Side-chain swaps in a minibinder against a DUF7832 domain-containing protein

Target, a DUF7832 domain-containing protein from the Bacteroidota/Chlorobiota group: MTNDKKSSHIQKTIYDNAKSHFLGNFPDSLPIEQAYVHIGMYLGWIIDTALYSEYFEDEAEMQIFRFKRREISCTILSEIWDGYLGYELFNKHGNMFTYYYYGGGLYRNDYDEVLVKKLPSIYHVKDTWENYEAIKTRIDVRFQDWKKLTGNL

Starting minibinder, 79 residues: MEEFEELLKALGGHSDEEILEILKADIEAKKAKIEDYEENNPDDSPETKKETRRLFRELLQARRNYQQMLERYERRKAQ

Folding the sequences together gives this model.
Amino acid sequence: MTNDKKSSHIQKTIYDNAKSHFLGNFPDSLPIEQAYVHIGMYLGWIIDTALYSEYFEDEAEMQIFRFKRREISCTILSEIWDGYLGYELFNKHGNMFTYYYYGGGLYRNDYDEVLVKKLPSIYHVKDTWENYEAIKTRIDVRFQDWKKLTGNL
Amino acid sequence: MEEFEELLKALGGHSDEEILEILKADIEAKKAKIEDYEENNPDDSPETKKETRRLFRELLQARRNYQQMLERYERRKAQ
Repeated sequence: MTNDKKSSHIQKTIYDNAKSHFLGNFPDSLPIEQAYVHIGMYLGWIIDTALYSEYFEDEAEMQIFRFKRREISCTILSEIWDGYLGYELFNKHGNMFTYYYYGGGLYRNDYDEVLVKKLPSIYHVKDTWENYEAIKTRIDVRFQDWKKLTGNL
Repeated sequence: MEEFEELLKALGGHSDEEILEILKADIEAKKAKIEDYEENNPDDSPETKKETRRLFRELLQARRNYQQMLERYERRKAQ
């Protein structure tokens, strides 16, 4: 049963989690940290654009502070949350965009084009700030385009 | 790591390749255990969530064991 609050329960989506990757196609030969890289890069972008919820802000105040200072990596950010990426972490506009972009498979397409390229899988992408800035730049473009299409942000 | 060293002692008498096979089979067993549990317990009760989390941590440990053994094996082959 969804939550009874009309303003918050419509899109109770779990977009990603590390468990699904470990039960799925994550290669046995890779360090387990590599299952968190793509999740952490998206969560890092949410932090950099302030699209997180009050709940996330309250629970992750220090992680937000340290990530914005580049003192923790995208992987560490995601590992603290067990790779969880769900509706509770985002504010209203964050959820609308994430449902469209992440939930719609568009983030995966961009991630493949920008970072995976010729690598064997998404799990082979290295967690570097260069890679983060590359994908962040692409997400920024998609977010601006989405705002124009929806007429709202 | 102390846990990994205890594992190696328990698997004494096996070749490195045999140990890798055993640890990989353990990963598959842990995956099957989670899948079987979730199939038989599809609800979102606190009890089900707690057990699913416990099983997931067992899977993570099985993967860490395999990763540590694989790293040890590759280093020894490279020498």

The binder's second and third helices face a site formed by the target's helical residues Ala18, Lys19, Phe22, Leu23 and Ile32 and a loop carrying Asp28, Ser29 and Pro31. All structures and outcomes here come from comparing computer predictions of the interface, and none is measured. Each variant is made from the current lead, the best design so far, and judged against it.

1. Problem: What does E28L, in helix 2, do to the starting design? Solution: The modelled interface is essentially unchanged, and the starting design remains the lead. Binder Glu28 sits near the like charge of target Asp28, while leucine makes no lasting contact. Removing that possible repulsion brings no evident gain.

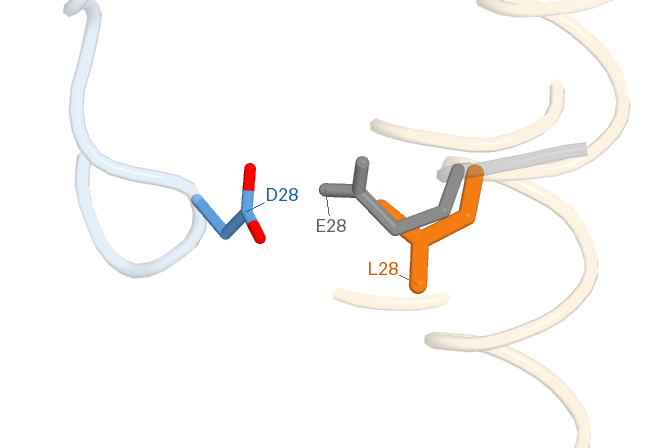
E28L beside target Asp28, with the old side chain gray, the new one orange and the target residue blue. Only one of the repeated predictions is pictured each time, with dashes for its possible hydrogen bonds; a bond that most other predictions lack is treated as absent in the text.

2. Problem: How does I34W, also in helix 2, fare? Solution: It comes out far behind in the prediction. Binder Ile34 rests against target Leu23, but with tryptophan the binder cannot be placed reliably. The large indole probably does not fit where the compact branched chain sits.

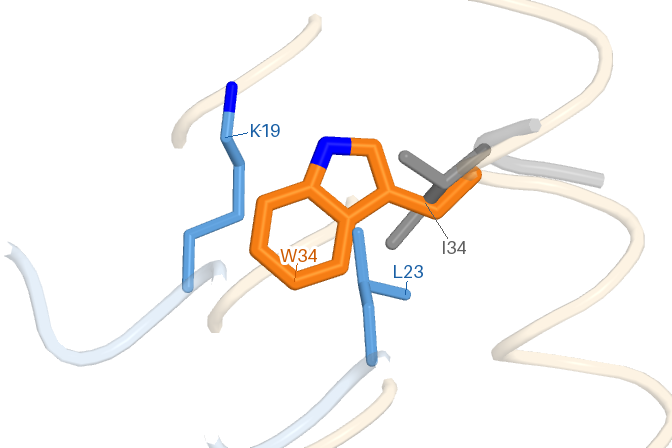
I34W with target Lys19 and Leu23.

3. Problem: What follows from F56H in helix 3? Solution: The modelled interface deteriorates sharply. Binder Phe56 lies against target Ala18, Lys19 and Phe22, whereas the histidine variant has no dependable docking position. A smaller, more polar ring is likely a poor match for this largely nonpolar patch.

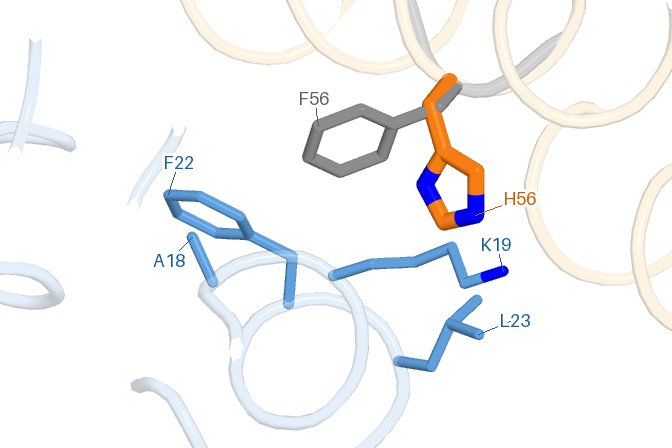
F56H laid onto the lead's pose, with target Ala18, Lys19, Phe22 and Leu23.

4. Problem: What is the effect of K31W in helix 2? Solution: The variant falls far behind in the prediction. Binder Lys31 leans on target Leu23, presumably through its flexible hydrocarbon stem. Tryptophan leaves the arrangement of the complex uncertain, perhaps because a rigid, bulky ring cannot follow the same path.

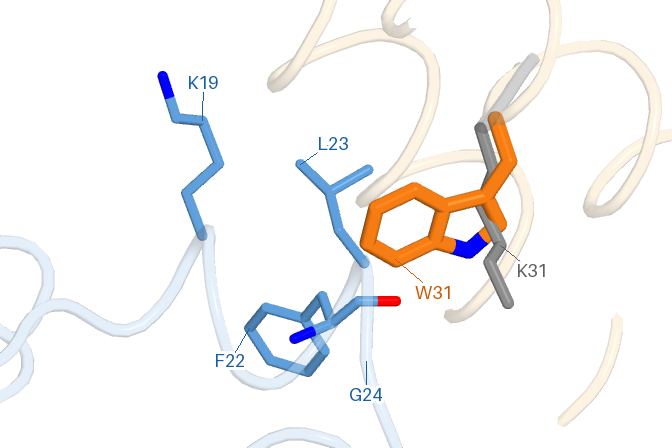
K31W overlaid on the lead's pose, with target Lys19, Phe22, Leu23 and Gly24.

5. Problem: How does the design respond to R64A in helix 3? Solution: The modelled interface deteriorates. Binder Arg64 packs against target Ile32, which alanine only grazes. Although arginine is charged at its tip, its long stem seems to supply useful nonpolar contact.

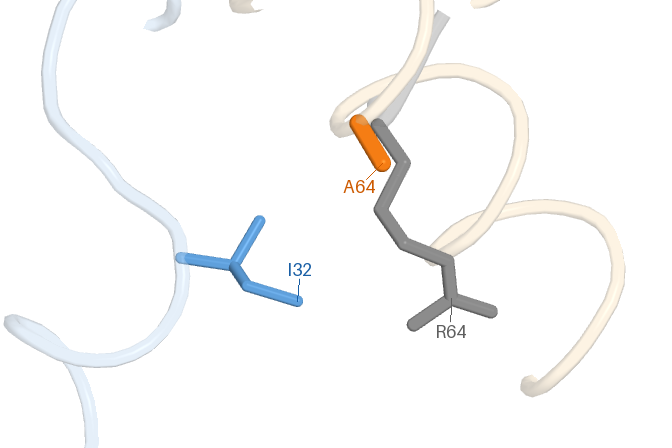
R64A with target Ile32.

6. Problem: What happens with I34P in helix 2? Solution: The prediction puts it far behind. Where binder Ile34 meets target Leu23 in the lead, the proline variant yields no trustworthy complex. Proline lacks a backbone amide hydrogen and may distort the helix, besides giving up isoleucine's shape.

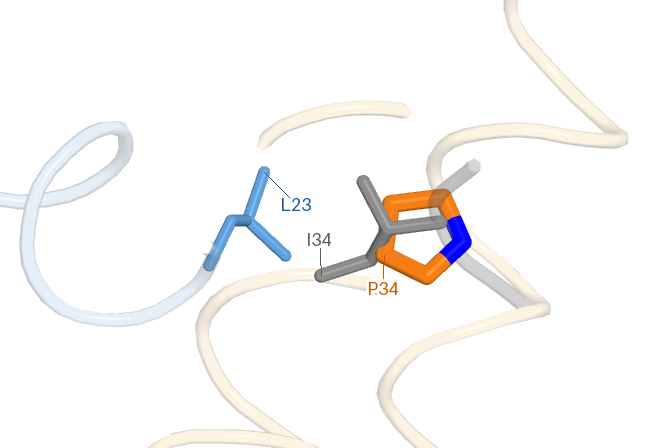
I34P laid onto the lead's pose, with target Leu23.

7. Problem: How does R57Y, in helix 3, compare with the current lead? Solution: It comes out ahead in the prediction and becomes the current lead. Binder Arg57 has no stable partner on the target, while tyrosine both hydrogen-bonds to and packs against Asp82 in a target loop. A stiff ring with a hydroxyl may meet this carboxylate more consistently than a flexible arginine, despite the latter's opposite charge.

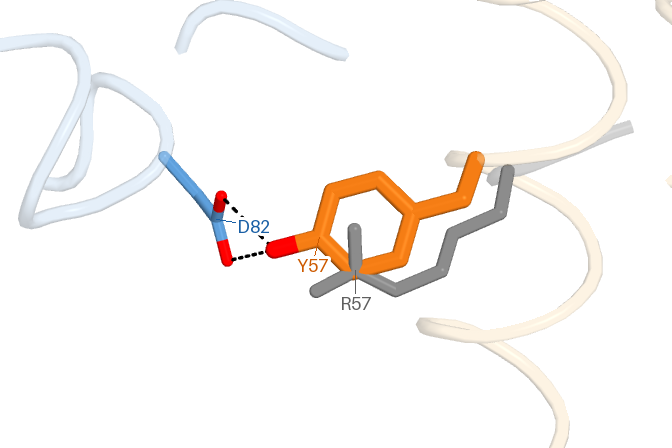
R57Y with target Asp82.

8. Problem: What does K31R do in helix 2? Solution: The modelled interface deteriorates, so binder Lys31 stays. Arginine keeps the packing against target Leu23 and adds a hydrogen bond to that residue's backbone. These contacts do not explain the loss, a reminder that an extra hydrogen bond need not improve a design.

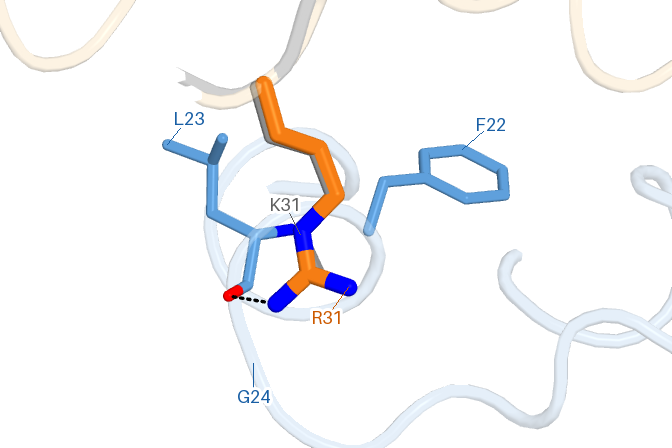
K31R with target Phe22, Leu23 and Gly24.

9. Problem: Where does Y37F, in helix 2, leave the design? Solution: It comes out about level in the prediction and is not kept. Neither tyrosine nor phenylalanine at binder position 37 touches the target consistently, which is probably why removing the hydroxyl matters little.

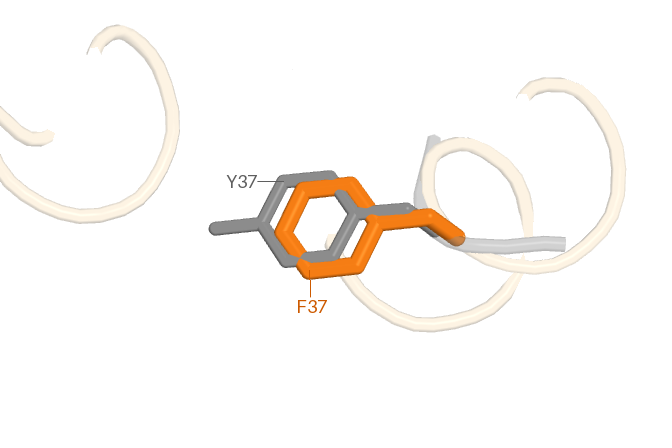
Y37F, with no target residue close enough to be drawn.

10. Problem: What is the result of Q67H in helix 3? Solution: The modelled interface improves, and the swap joins R57Y in the current lead. Binder Gln67 contacts target Pro31, while histidine lies against both Leu30 and Pro31. Elsewhere, binder Leu60 gains contact with target Ile32, and binder Leu59 regains its starting contact with target Phe22. The flat ring may cover the loop better and help seat the rest of helix 3.

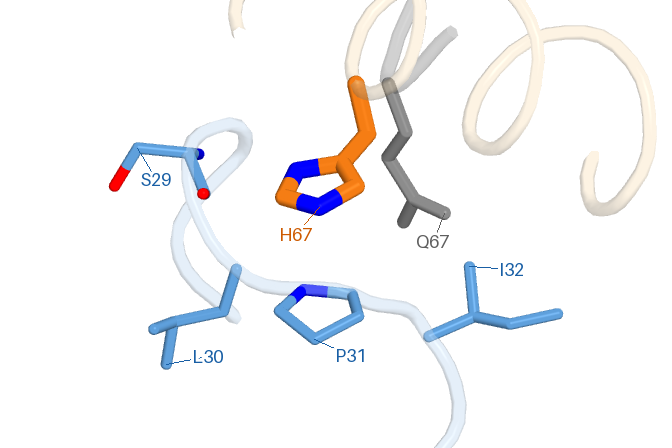
Q67H with target Ser29, Leu30, Pro31 and Ile32.

11. Problem: How does the charge reversal E35K, in helix 2, fare? Solution: The modelled interface holds steady, and the lead stays as it is. Binder Glu35 only brushes target Leu23, whereas lysine packs against it. That added contact apparently contributes little.

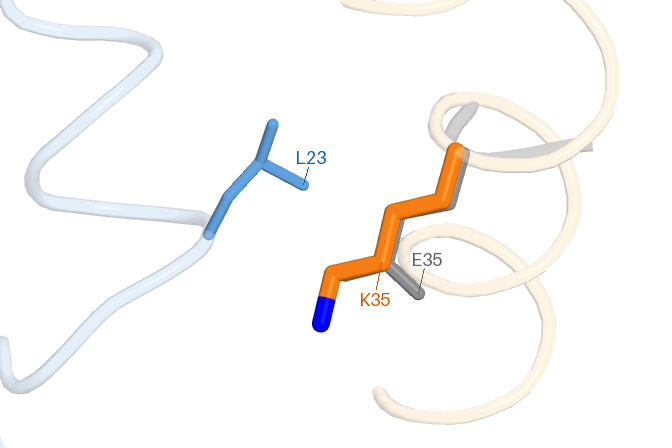
E35K with target Leu23.

12. Problem: What happens with R63F in helix 3? Solution: This variant comes out ahead in the prediction and takes over as the current lead, retaining R57Y+Q67H. Binder Arg63 forms a salt bridge with target Asp28, hydrogen-bonds to the backbone of target Phe22, and packs against Phe22 and Ile32. Phenylalanine gives up both polar links and nestles among target Phe22, Phe26, Asp28 and Ile32. Binder Glu28 also ceases to sit close to target Asp28. This mostly hydrophobic cluster seems to suit an aromatic ring better than a charged group, which is costly to strip of water.

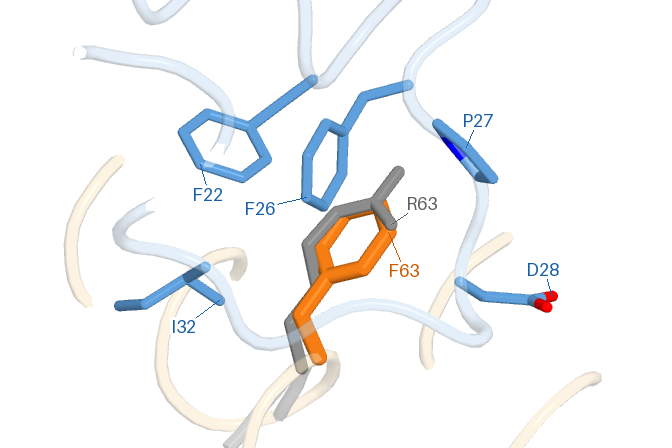
R63F with target Phe22, Phe26, Pro27, Asp28 and Ile32.

13. Problem: How does F56S, in helix 3, compare with the current lead? Solution: The modelled interface deteriorates greatly. Binder Phe56 covers target Ala18, Lys19 and Phe22, but serine scarcely reaches Lys19. Neighbouring binder Tyr57 also loses its hydrogen bond and packing with target Asp82. The phenyl ring thus appears both to fill its own patch and to support the contact next door.

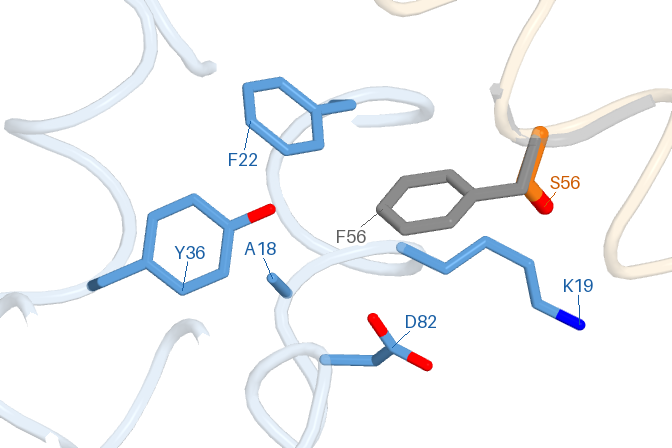
F56S with target Ala18, Lys19, Phe22, Tyr36 and Asp82.

14. Problem: What follows from L60F in helix 3? Solution: It ends up far behind in the prediction. Like binder Leu60, phenylalanine contacts target Phe22 and Ile32, but the surroundings change. Target Lys19 loses its salt bridge with binder Glu38 and its packing with binder Thr52, while binder Phe56 trades target Ala18 for Leu23. The larger ring may push the binder out of register.

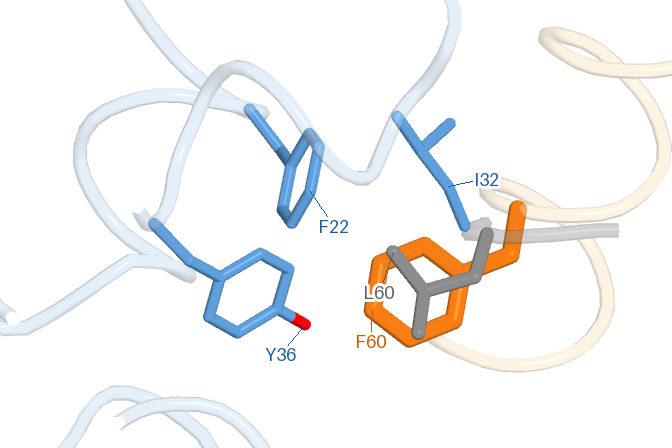
L60F with target Phe22, Ile32 and Tyr36.

15. Problem: What is the effect of E35A in helix 2? Solution: The prediction is roughly a tie, and the swap is not carried forward. Alanine loses binder Glu35's faint touch on target Leu23, while binder Leu59 picks up a contact with that residue. Taken with E35K, this suggests that neither charge nor reach matters much at position 35.

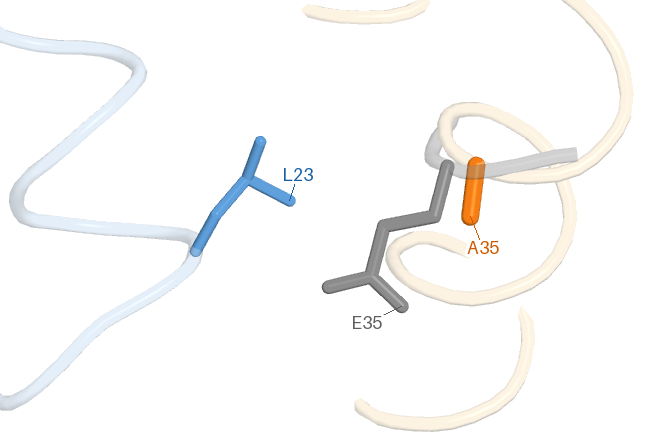
E35A with target Leu23.

16. Problem: How does the design respond to F56W in helix 3? Solution: The modelled interface deteriorates severely. Binder Phe56 fits against target Ala18, Lys19 and Phe22, but tryptophan gives no reliable placement. Since histidine and serine also fall far behind, this patch seems to need a nonpolar side chain close to phenylalanine in size.

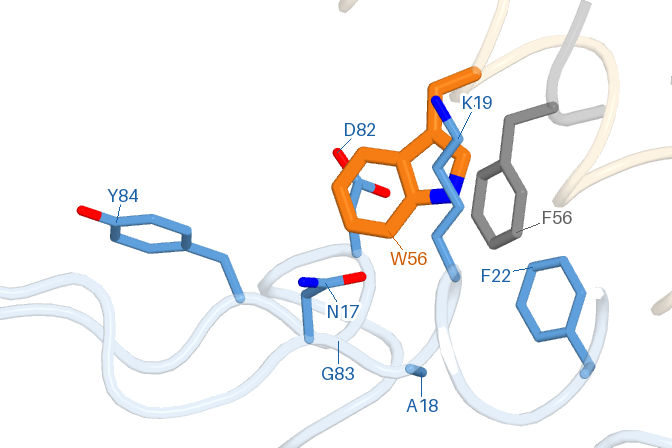
F56W with target residues including Ala18, Lys19, Phe22, Asp82 and Tyr84.

17. Problem: What does Y66F do in helix 3? Solution: It comes out far behind in the prediction, and the lead stands. Binder Tyr66 rests against target Asp28, and without the hydroxyl the binder's position becomes uncertain. A polar tip may suit this acidic part of the loop, but no hydrogen bond to the target is seen, so the contacts do not account for so large a loss.

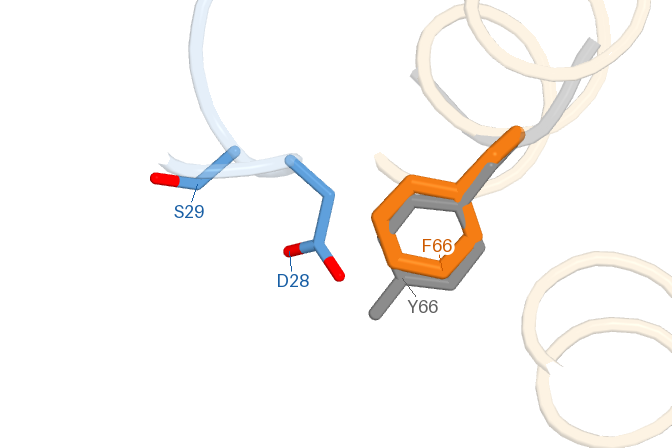
Y66F overlaid on the lead's pose, with target Asp28 and Ser29.

The best design overall carries R57Y+Q67H+R63F. It comes out far ahead of the starting design in the prediction, and its interface is modelled with confidence.

Final sequence: MEEFEELLKALGGHSDEEILEILKADIEAKKAKIEDYEENNPDDSPETKKETRRLFYELLQAFRNYHQMLERYERRKAQ

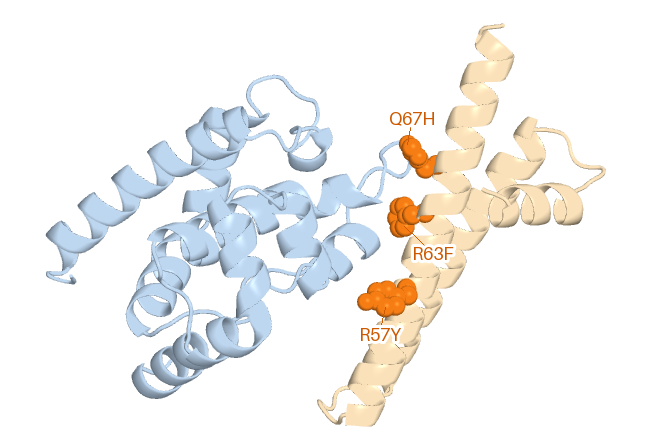
The whole final complex, with the target pale blue, the binder pale orange and the side chains from R57Y+Q67H+R63F as orange spheres.

Against this target, the predictions favor a closely fitted hydrophobic face on binder helix 3. Binder Phe56, Leu59, Leu60 and Phe63 gather around target Phe22, and the last two join the long side chain of binder Arg64 on target Ile32. Polar rings are favored around this core: binder Tyr57 at target Asp82, binder Tyr66 at target Asp28, and binder His67 at target Leu30 and Pro31. From helix 2, binder Lys31 and Ile34 cover target Leu23 and outperform the replacements tried. Binder Lys24, Glu38 and Arg53 form modelled salt bridges with target Asp28, Lys19 and Asp82 respectively, though no variant tests their worth.

On the binder, the predictions argue against bulkier side chains at positions 31, 34 and 60, proline at 34, and a smaller polar residue or larger ring at 56. They also disfavor trimming Arg64 to alanine or removing the hydroxyl of Tyr66. Positions 28, 35 and 37 tolerate the swaps tried but offer no predicted gain.